Shaping a minibinder for the Tensin-2 SH2 domain

The target is the SH2 domain of mouse Tensin-2. Its site spans several strands, nearby loops and part of a helix, mixing charged and hydrophobic side chains.

Target sequence: WYKPHLSRDQAIALLKDKDPGAFLIRDSHSFQGAYGLALKVATPPPSAQPWKGDPSEQLVRHFLIETGPKGVKIKGCPTEPYFGSLSALVSQHSISPISLPCCLRIPS

The starting design, a helical minibinder of 81 residues: SLKNLSKKERIRLFVRIMARVIMEAFRKGLSLREMRRLLRRLSKDPKIIKYGNEVVEAYERGVSDFEGFLEDMAEKFANEN

Backbone model:
């Protein structure tokens, strides 16, 4: 699931036609030392931006993962703990999607 | 000056300034007020401050697709003369 060289647009292209829970993690090109989590969902977020042309692309949500001395964390959930690694973060959110709208489907 | 920069160069400048504000905010736990103060320290351009304030507010709320929101604001900044 870690695809560090993908752009945000390439992540959309890979996920837009997949089942909900399909995801990947890429490096953020805008924020050095951060990651982007792209996640296919069943319904768009309430604040969906209608200027996007393809509705299936709006079903690929993007979350910022920030890194620091305490580990990694998804921005936007103040109750989410820091994780020691991306693998720990992914494992937790495949079981309990505290900060995400659905469980991550880990590829078999 | 900023008038001599291409559209791509204006986008890159805006994104660089905002990346510095946001990464500092994450590392130090800055409040919205502190993020706005840092933004004003990094730029005196009223257009950068205008769109930068939108970005720090969106970051504070934890909006979905923050990277997309940042690029949209950078585009608006770059298109404003």
């Amino acid at each position: 699931w870690y695809k560090p060289h993908l752009s945000r647009d390439q992540a959309i292209a890979l996920l837009k036609d997949k089942d909900p829970g399909a995801f990947l993690i890429r490096d953020s090109h805008s924020f050095q030392g951060a990651y982007g989590l792209a996640l296919k969902v069943a319904t768009p977020p309430p604040s969906a931006q209608p200027w996007k042309g393809d509705p299936s692309e709006q079903l690929v949500r993007h979350f910022l993962i920030e890194t620091g001395p305490k580990g990694v964390k998804i921005k936007g959930c103040p109750t989410e703990p820091y994780f020691g690694s991306l693998s720990a973060l992914v494992s937790q959110h495949s079981i309990s999607p505290i900060s995400l709208p659905c469980c991550l489907r880990i590829p078999s | 000056s900023l008038k001599n920069l291409s559209k791509k160069e204006r986008i890159r400048l805006f994104v660089r300034i905002m990346a510095r504000v946001i990464m500092e905010a994450f590392r130090k736990g800055l409040s919205l007020r502190e993020m706005r103060r840092l933004l004003r320290r990094l730029s005196k351009d009223p257009k950068i401050i205008k769109y930068g304030n939108e970005v720090v507010e969106a970051y504070e709320r934890g909006v979905s697709d923050f990277e997309g929101f940042l690029e949209d604001m950078a585009e608006k900044f770059a298109n404003e003369n």

Every structure and outcome here is a computed prediction, not an assay result. Each variant is made from, and compared with, the best design so far, and mutations always name binder residues.

Is the Tyr59Lys variant a weaker or stronger partner for the target?

Prediction: Weaker. Tyr59, in helix 3, hydrogen-bonds to target Glu66 and rests against both it and Lys75. The variant has no reliable pose, perhaps because lysine gives up the ring and brings a like charge near Lys75.

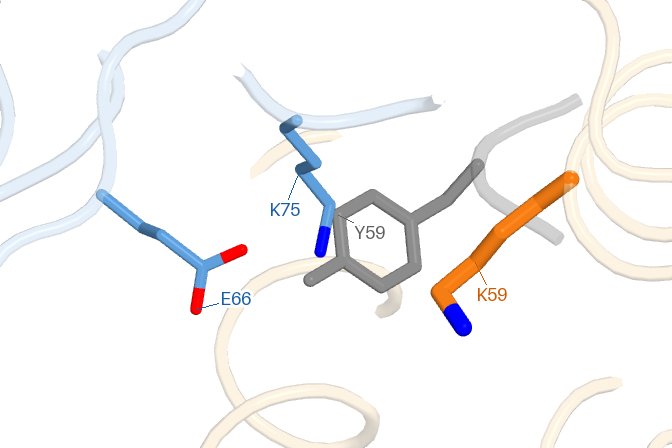
Tyr59Lys beside target Glu66 and Lys75, with the old side chain gray, the new one orange and target residues blue. These views use one predicted model apiece and draw its polar contacts as dashes; a bond that most other predictions lack is treated as absent in the text.

Would Phe66Glu bind better or worse?

Prediction: Worse. Phe66, in helix 4, lies against target Phe31. With glutamate the docking becomes uncertain, probably because a charge suits this hydrophobic contact poorly.

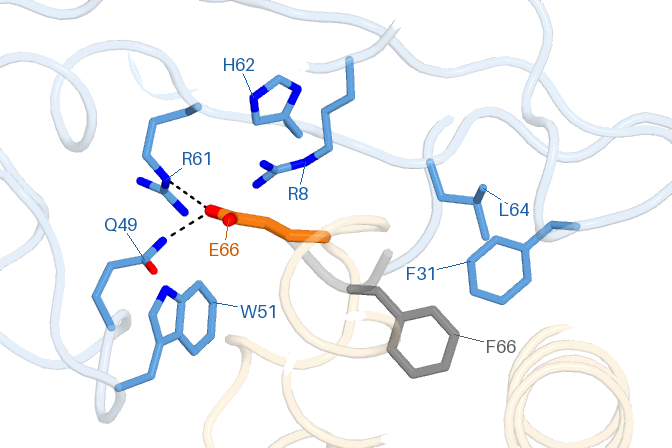
Phe66Glu with target residues including Phe31 and Leu64.

Is the Glu67Ala version a better binder?

Prediction: No, a poorer one. Glu67, in helix 4, forms a salt bridge with target Arg26, hydrogen-bonds to Ser28 and touches Phe31. Alanine can make neither polar bond, and no clear binding mode emerges.

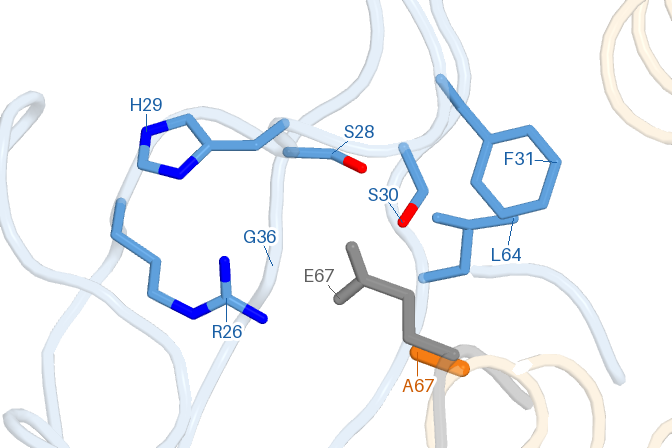
Glu67Ala laid onto the earlier pose, near target Arg26, Ser28 and Phe31.

With Tyr59Glu, would the complex be more or less stable?

Prediction: Less stable. The ring that meets target Glu66 and Lys75 is gone, and the binder's placement is doubtful. The long acidic side chain may reach too near Glu66.

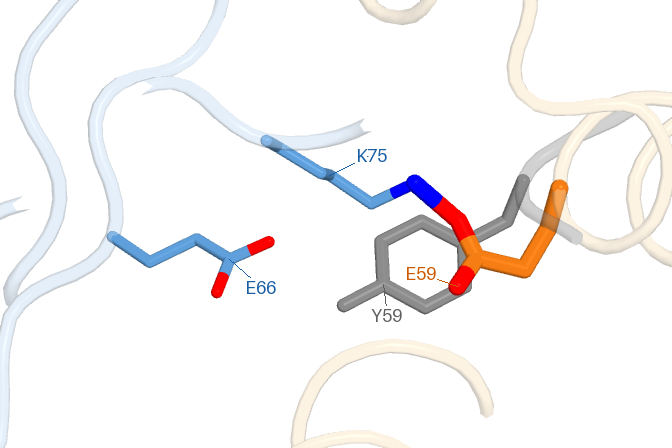
Tyr59Glu beside target Glu66 and Lys75.

How does Glu67Trp affect affinity?

Prediction: Affinity decreases. No dependable pose is found. Tryptophan, like alanine, cannot form the salt bridge to target Arg26, suggesting that bulk is no substitute for charge here.

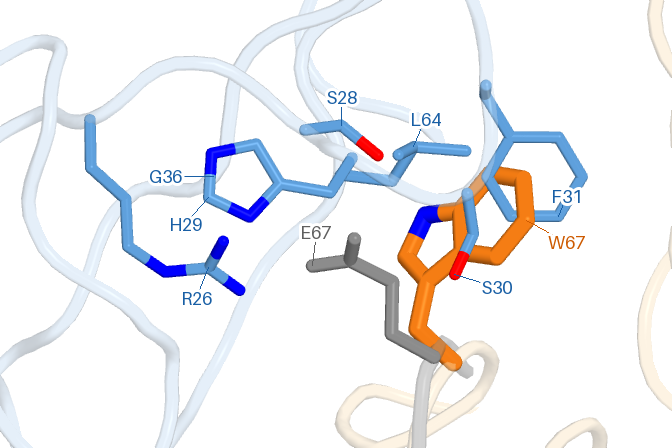
Glu67Trp laid onto the earlier pose, near target Arg26, Ser28 and Phe31.

Good or bad for binding: Ala19Met?

Prediction: Bad. Ala19, in helix 1, sits against target Phe31. The variant has no settled fit, possibly because methionine crowds that loop.

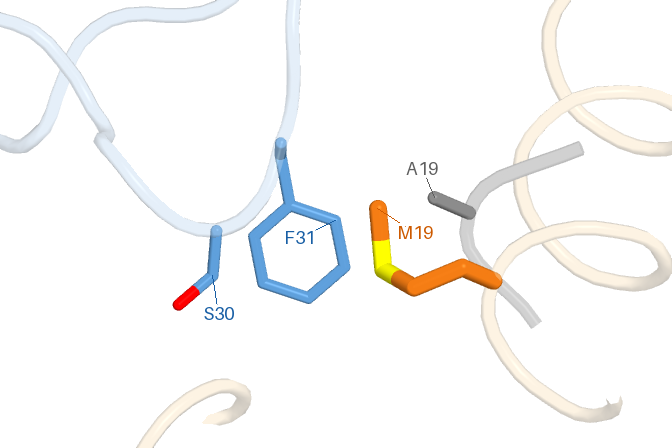
Ala19Met beside target Ser30 and Phe31.

Does Gly68Ile make a weaker or stronger partner?

Prediction: Weaker. Gly68, in helix 4, only grazes target Arg8. A branched side chain may not fit there, though the pose is too uncertain to tell.

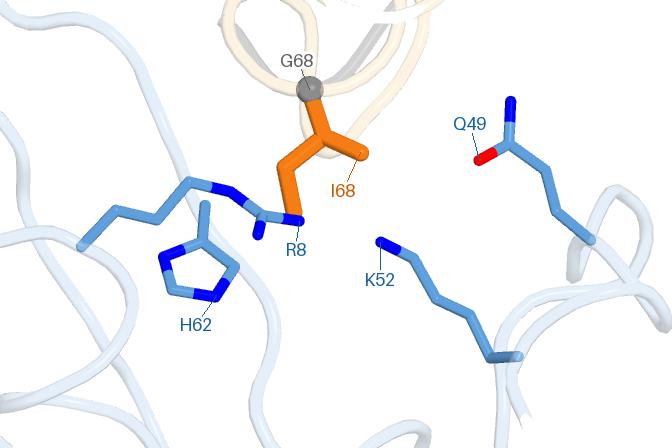
Gly68Ile laid onto the earlier pose, near target Arg8 and His62.

If you ordered the Glu71Leu variant, should you expect better or worse binding?

Prediction: Worse. Glu71, in helix 4, hardly reaches target Ser30, and the variant cannot be placed reliably. The contacts do not explain this loss.

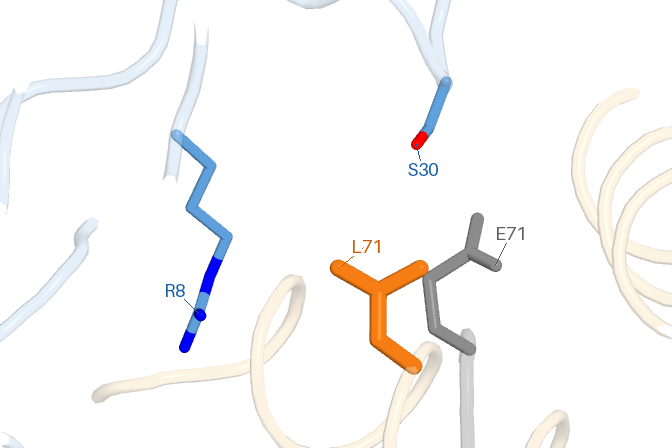
Glu71Leu beside target Arg8 and Ser30.

Is Phe26Val + Asp65Asn + Glu67Lys + Phe69Glu a better binder?

Prediction: No, a poorer one. Phe26, in helix 1, leans on target Glu66 and Thr67. Asp65, in a binder loop, pairs with target Arg8, while binder Phe69 has no lasting contact. The variant lacks a convincing pose. Removing acids that face the target's arginines is a plausible cause, but no mutation is isolated.

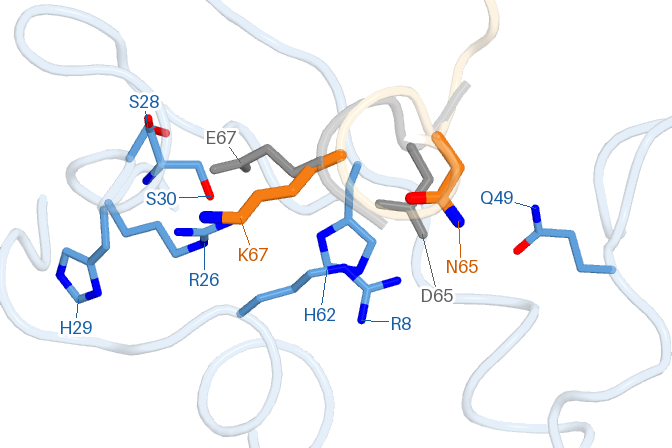
Glu67Lys and Asp65Asn laid onto the earlier pose, near target Arg8 and Arg26.

Would Tyr59Asp make the complex more or less stable?

Prediction: About equally stable. Aspartate trades tyrosine's contacts for a salt bridge with target Lys75. Elsewhere, binder Val15 gains contact with target Ser30, and binder Asp65 loses its backbone hydrogen bond to target His62. Being shorter than glutamate, aspartate may better avoid target Glu66. The start remains the best design so far.

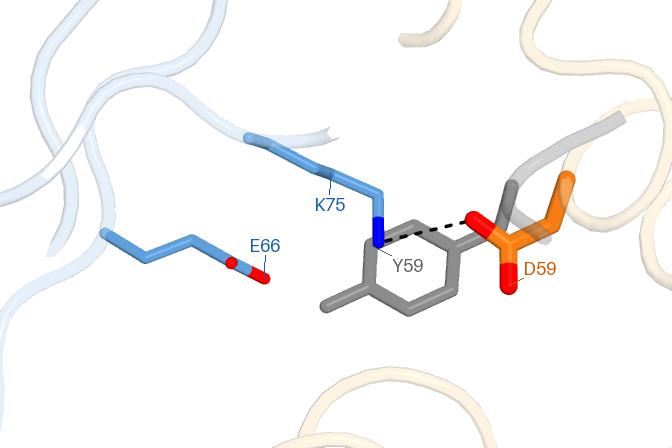
Tyr59Asp beside target Glu66 and Lys75.

What does Phe26Met do to affinity?

Prediction: Affinity increases greatly. Where phenylalanine meets target Glu66 and Thr67, methionine reaches Phe31, Ala34 and Glu66. Binder Glu67 also settles against target Ser28. A flexible hydrophobic chain seems to follow this surface better than a rigid ring. The mutation is carried forward.

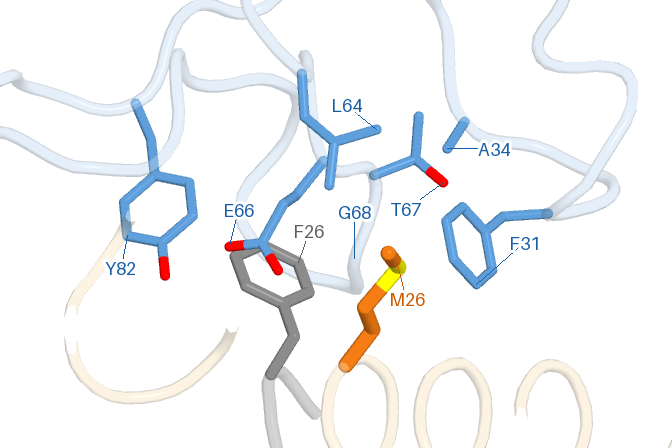
Phe26Met with target Phe31, Ala34, Glu66 and Thr67.

Good or bad for binding: Met26Leu + Phe66Met + Glu67Leu + Leu70Val?

Prediction: Very bad. All four original residues touch target Phe31, and the variant has no trustworthy pose. Losing the salt bridge to target Arg26 probably contributes, though the effects cannot be separated.

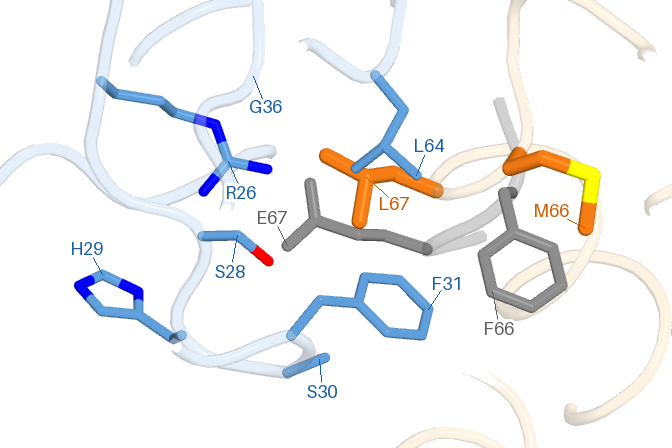
Glu67Leu and Phe66Met with target Arg26, Phe31 and Leu64.

Is Ala19Gly + Ile22Lys + Met23His + Tyr59Ala a weaker or stronger partner?

Prediction: Much weaker. The three helix 1 residues normally cover target Phe31, while Tyr59 holds target Glu66 and Lys75. Docking becomes unclear, perhaps because one patch turns more polar while the other loses its ring.

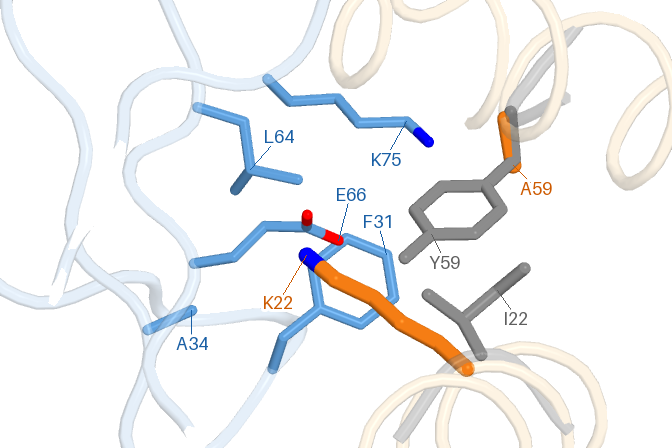
Tyr59Ala and Ile22Lys laid onto the earlier pose, near target Phe31, Glu66 and Lys75.

Would Phe66Leu bind better or worse than the best design so far?

Prediction: Better. Leucine keeps the contact with target Phe31 and adds Leu64. Binder Met23 shifts from target Gln32 to Gly33 and Ala34, and binder Met26 from target Phe31 to Leu64. A smaller side chain that is still hydrophobic may let these neighbors fit more closely. Leu66 is kept.

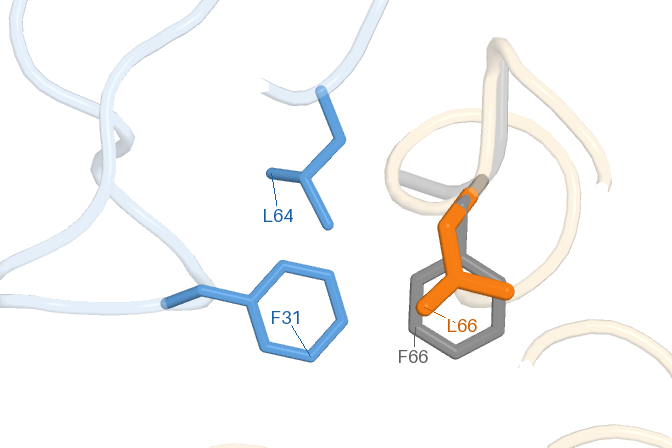
Phe66Leu beside target Phe31 and Leu64.

Is Val15Lys + Ala19Gly + Ser64Arg + Glu71Asp a better binder?

Prediction: Yes, it is. In the binder's loop, Arg64 retains serine's contact with target Phe63 and its backbone hydrogen bond to target Leu64. It adds packing against target Gly76 and hydrogen bonds to the backbone of Lys75 and Ser99. The other three new residues only brush the target. Binder Met23 regains target Gln32, while Tyr59 stops packing against target Glu66. Arginine's reach may explain the gain, but it is not tested alone. All four mutations are carried forward.

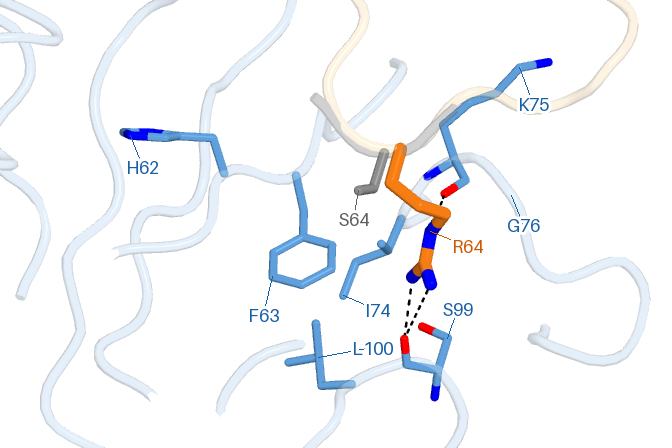
Ser64Arg with target Phe63, Lys75, Gly76 and Ser99.

With Lys15Ser + Met26Phe + Gly68Glu + Asp71Gln, would the complex be more or less stable?

Prediction: Far less stable. Met26 lies against target Ala34, Leu64 and Glu66, whereas the other three make only glancing contact. No reliable pose remains. Restoring phenylalanine is a likely contributor, given the earlier comparison at that position.

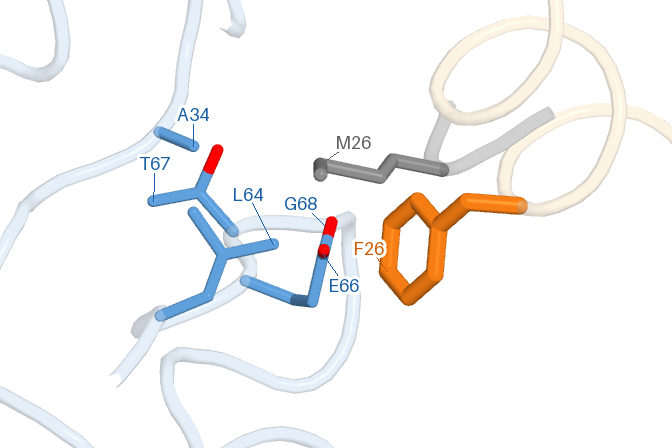
Met26Phe with target Ala34, Leu64 and Glu66.

How does Met26Ile affect affinity?

Prediction: Affinity decreases. Isoleucine keeps target Glu66 but loses Ala34 and Leu64, and binder Tyr59 loses its hydrogen bond to Glu66. The shorter, branched chain appears to lack methionine's reach, so Met26 stays.

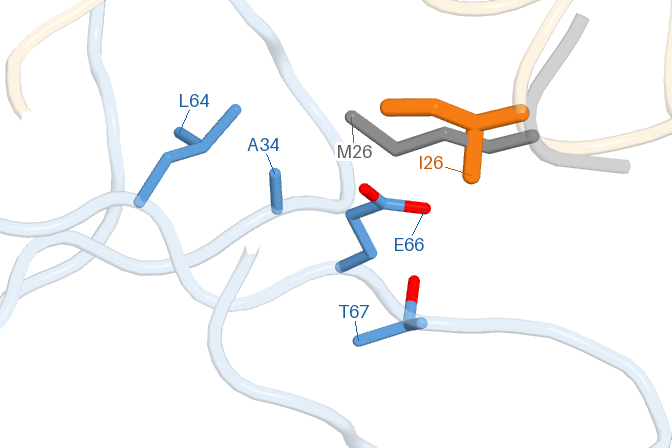
Met26Ile with target Ala34, Leu64 and Glu66.

The best design overall carries Val15Lys + Ala19Gly + Phe26Met + Ser64Arg + Phe66Leu + Glu71Asp. It is predicted to bind far better than the start, with a confidently modelled interface.

Final sequence: SLKNLSKKERIRLFKRIMGRVIMEAMRKGLSLREMRRLLRRLSKDPKIIKYGNEVVEAYERGVRDLEGFLDDMAEKFANEN

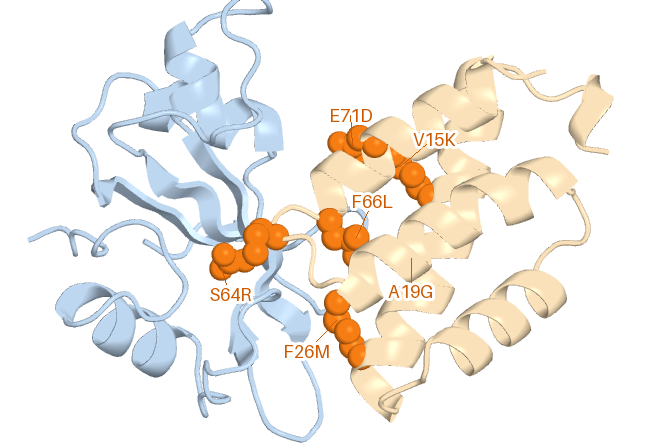
The final complex, with the target pale blue, the binder pale orange and side chains that differ from the start as orange spheres.

The predictions favor a hydrophobic cluster over target Phe31, Ala34 and Leu64, built from binder Ile22, Met23, Met26, Leu66 and Leu70. Flexible methionine does best at position 26, leucine at 66, and a small residue at 19. Beside this cluster, the favored designs keep acids at binder positions 65 and 67, facing target Arg8 and Arg26. Binder Tyr59 meets target Glu66 and Lys75, although aspartate does about as well in the starting design, and binder Arg64 offers hydrogen bonds to the target's backbone.

The predictions argue against removing the acid at binder position 67, putting charge into the hydrophobic cluster, or using phenylalanine or isoleucine at 26. They also disfavor lysine or glutamate at 59, and large hydrophobic side chains at 19, 68 and 71.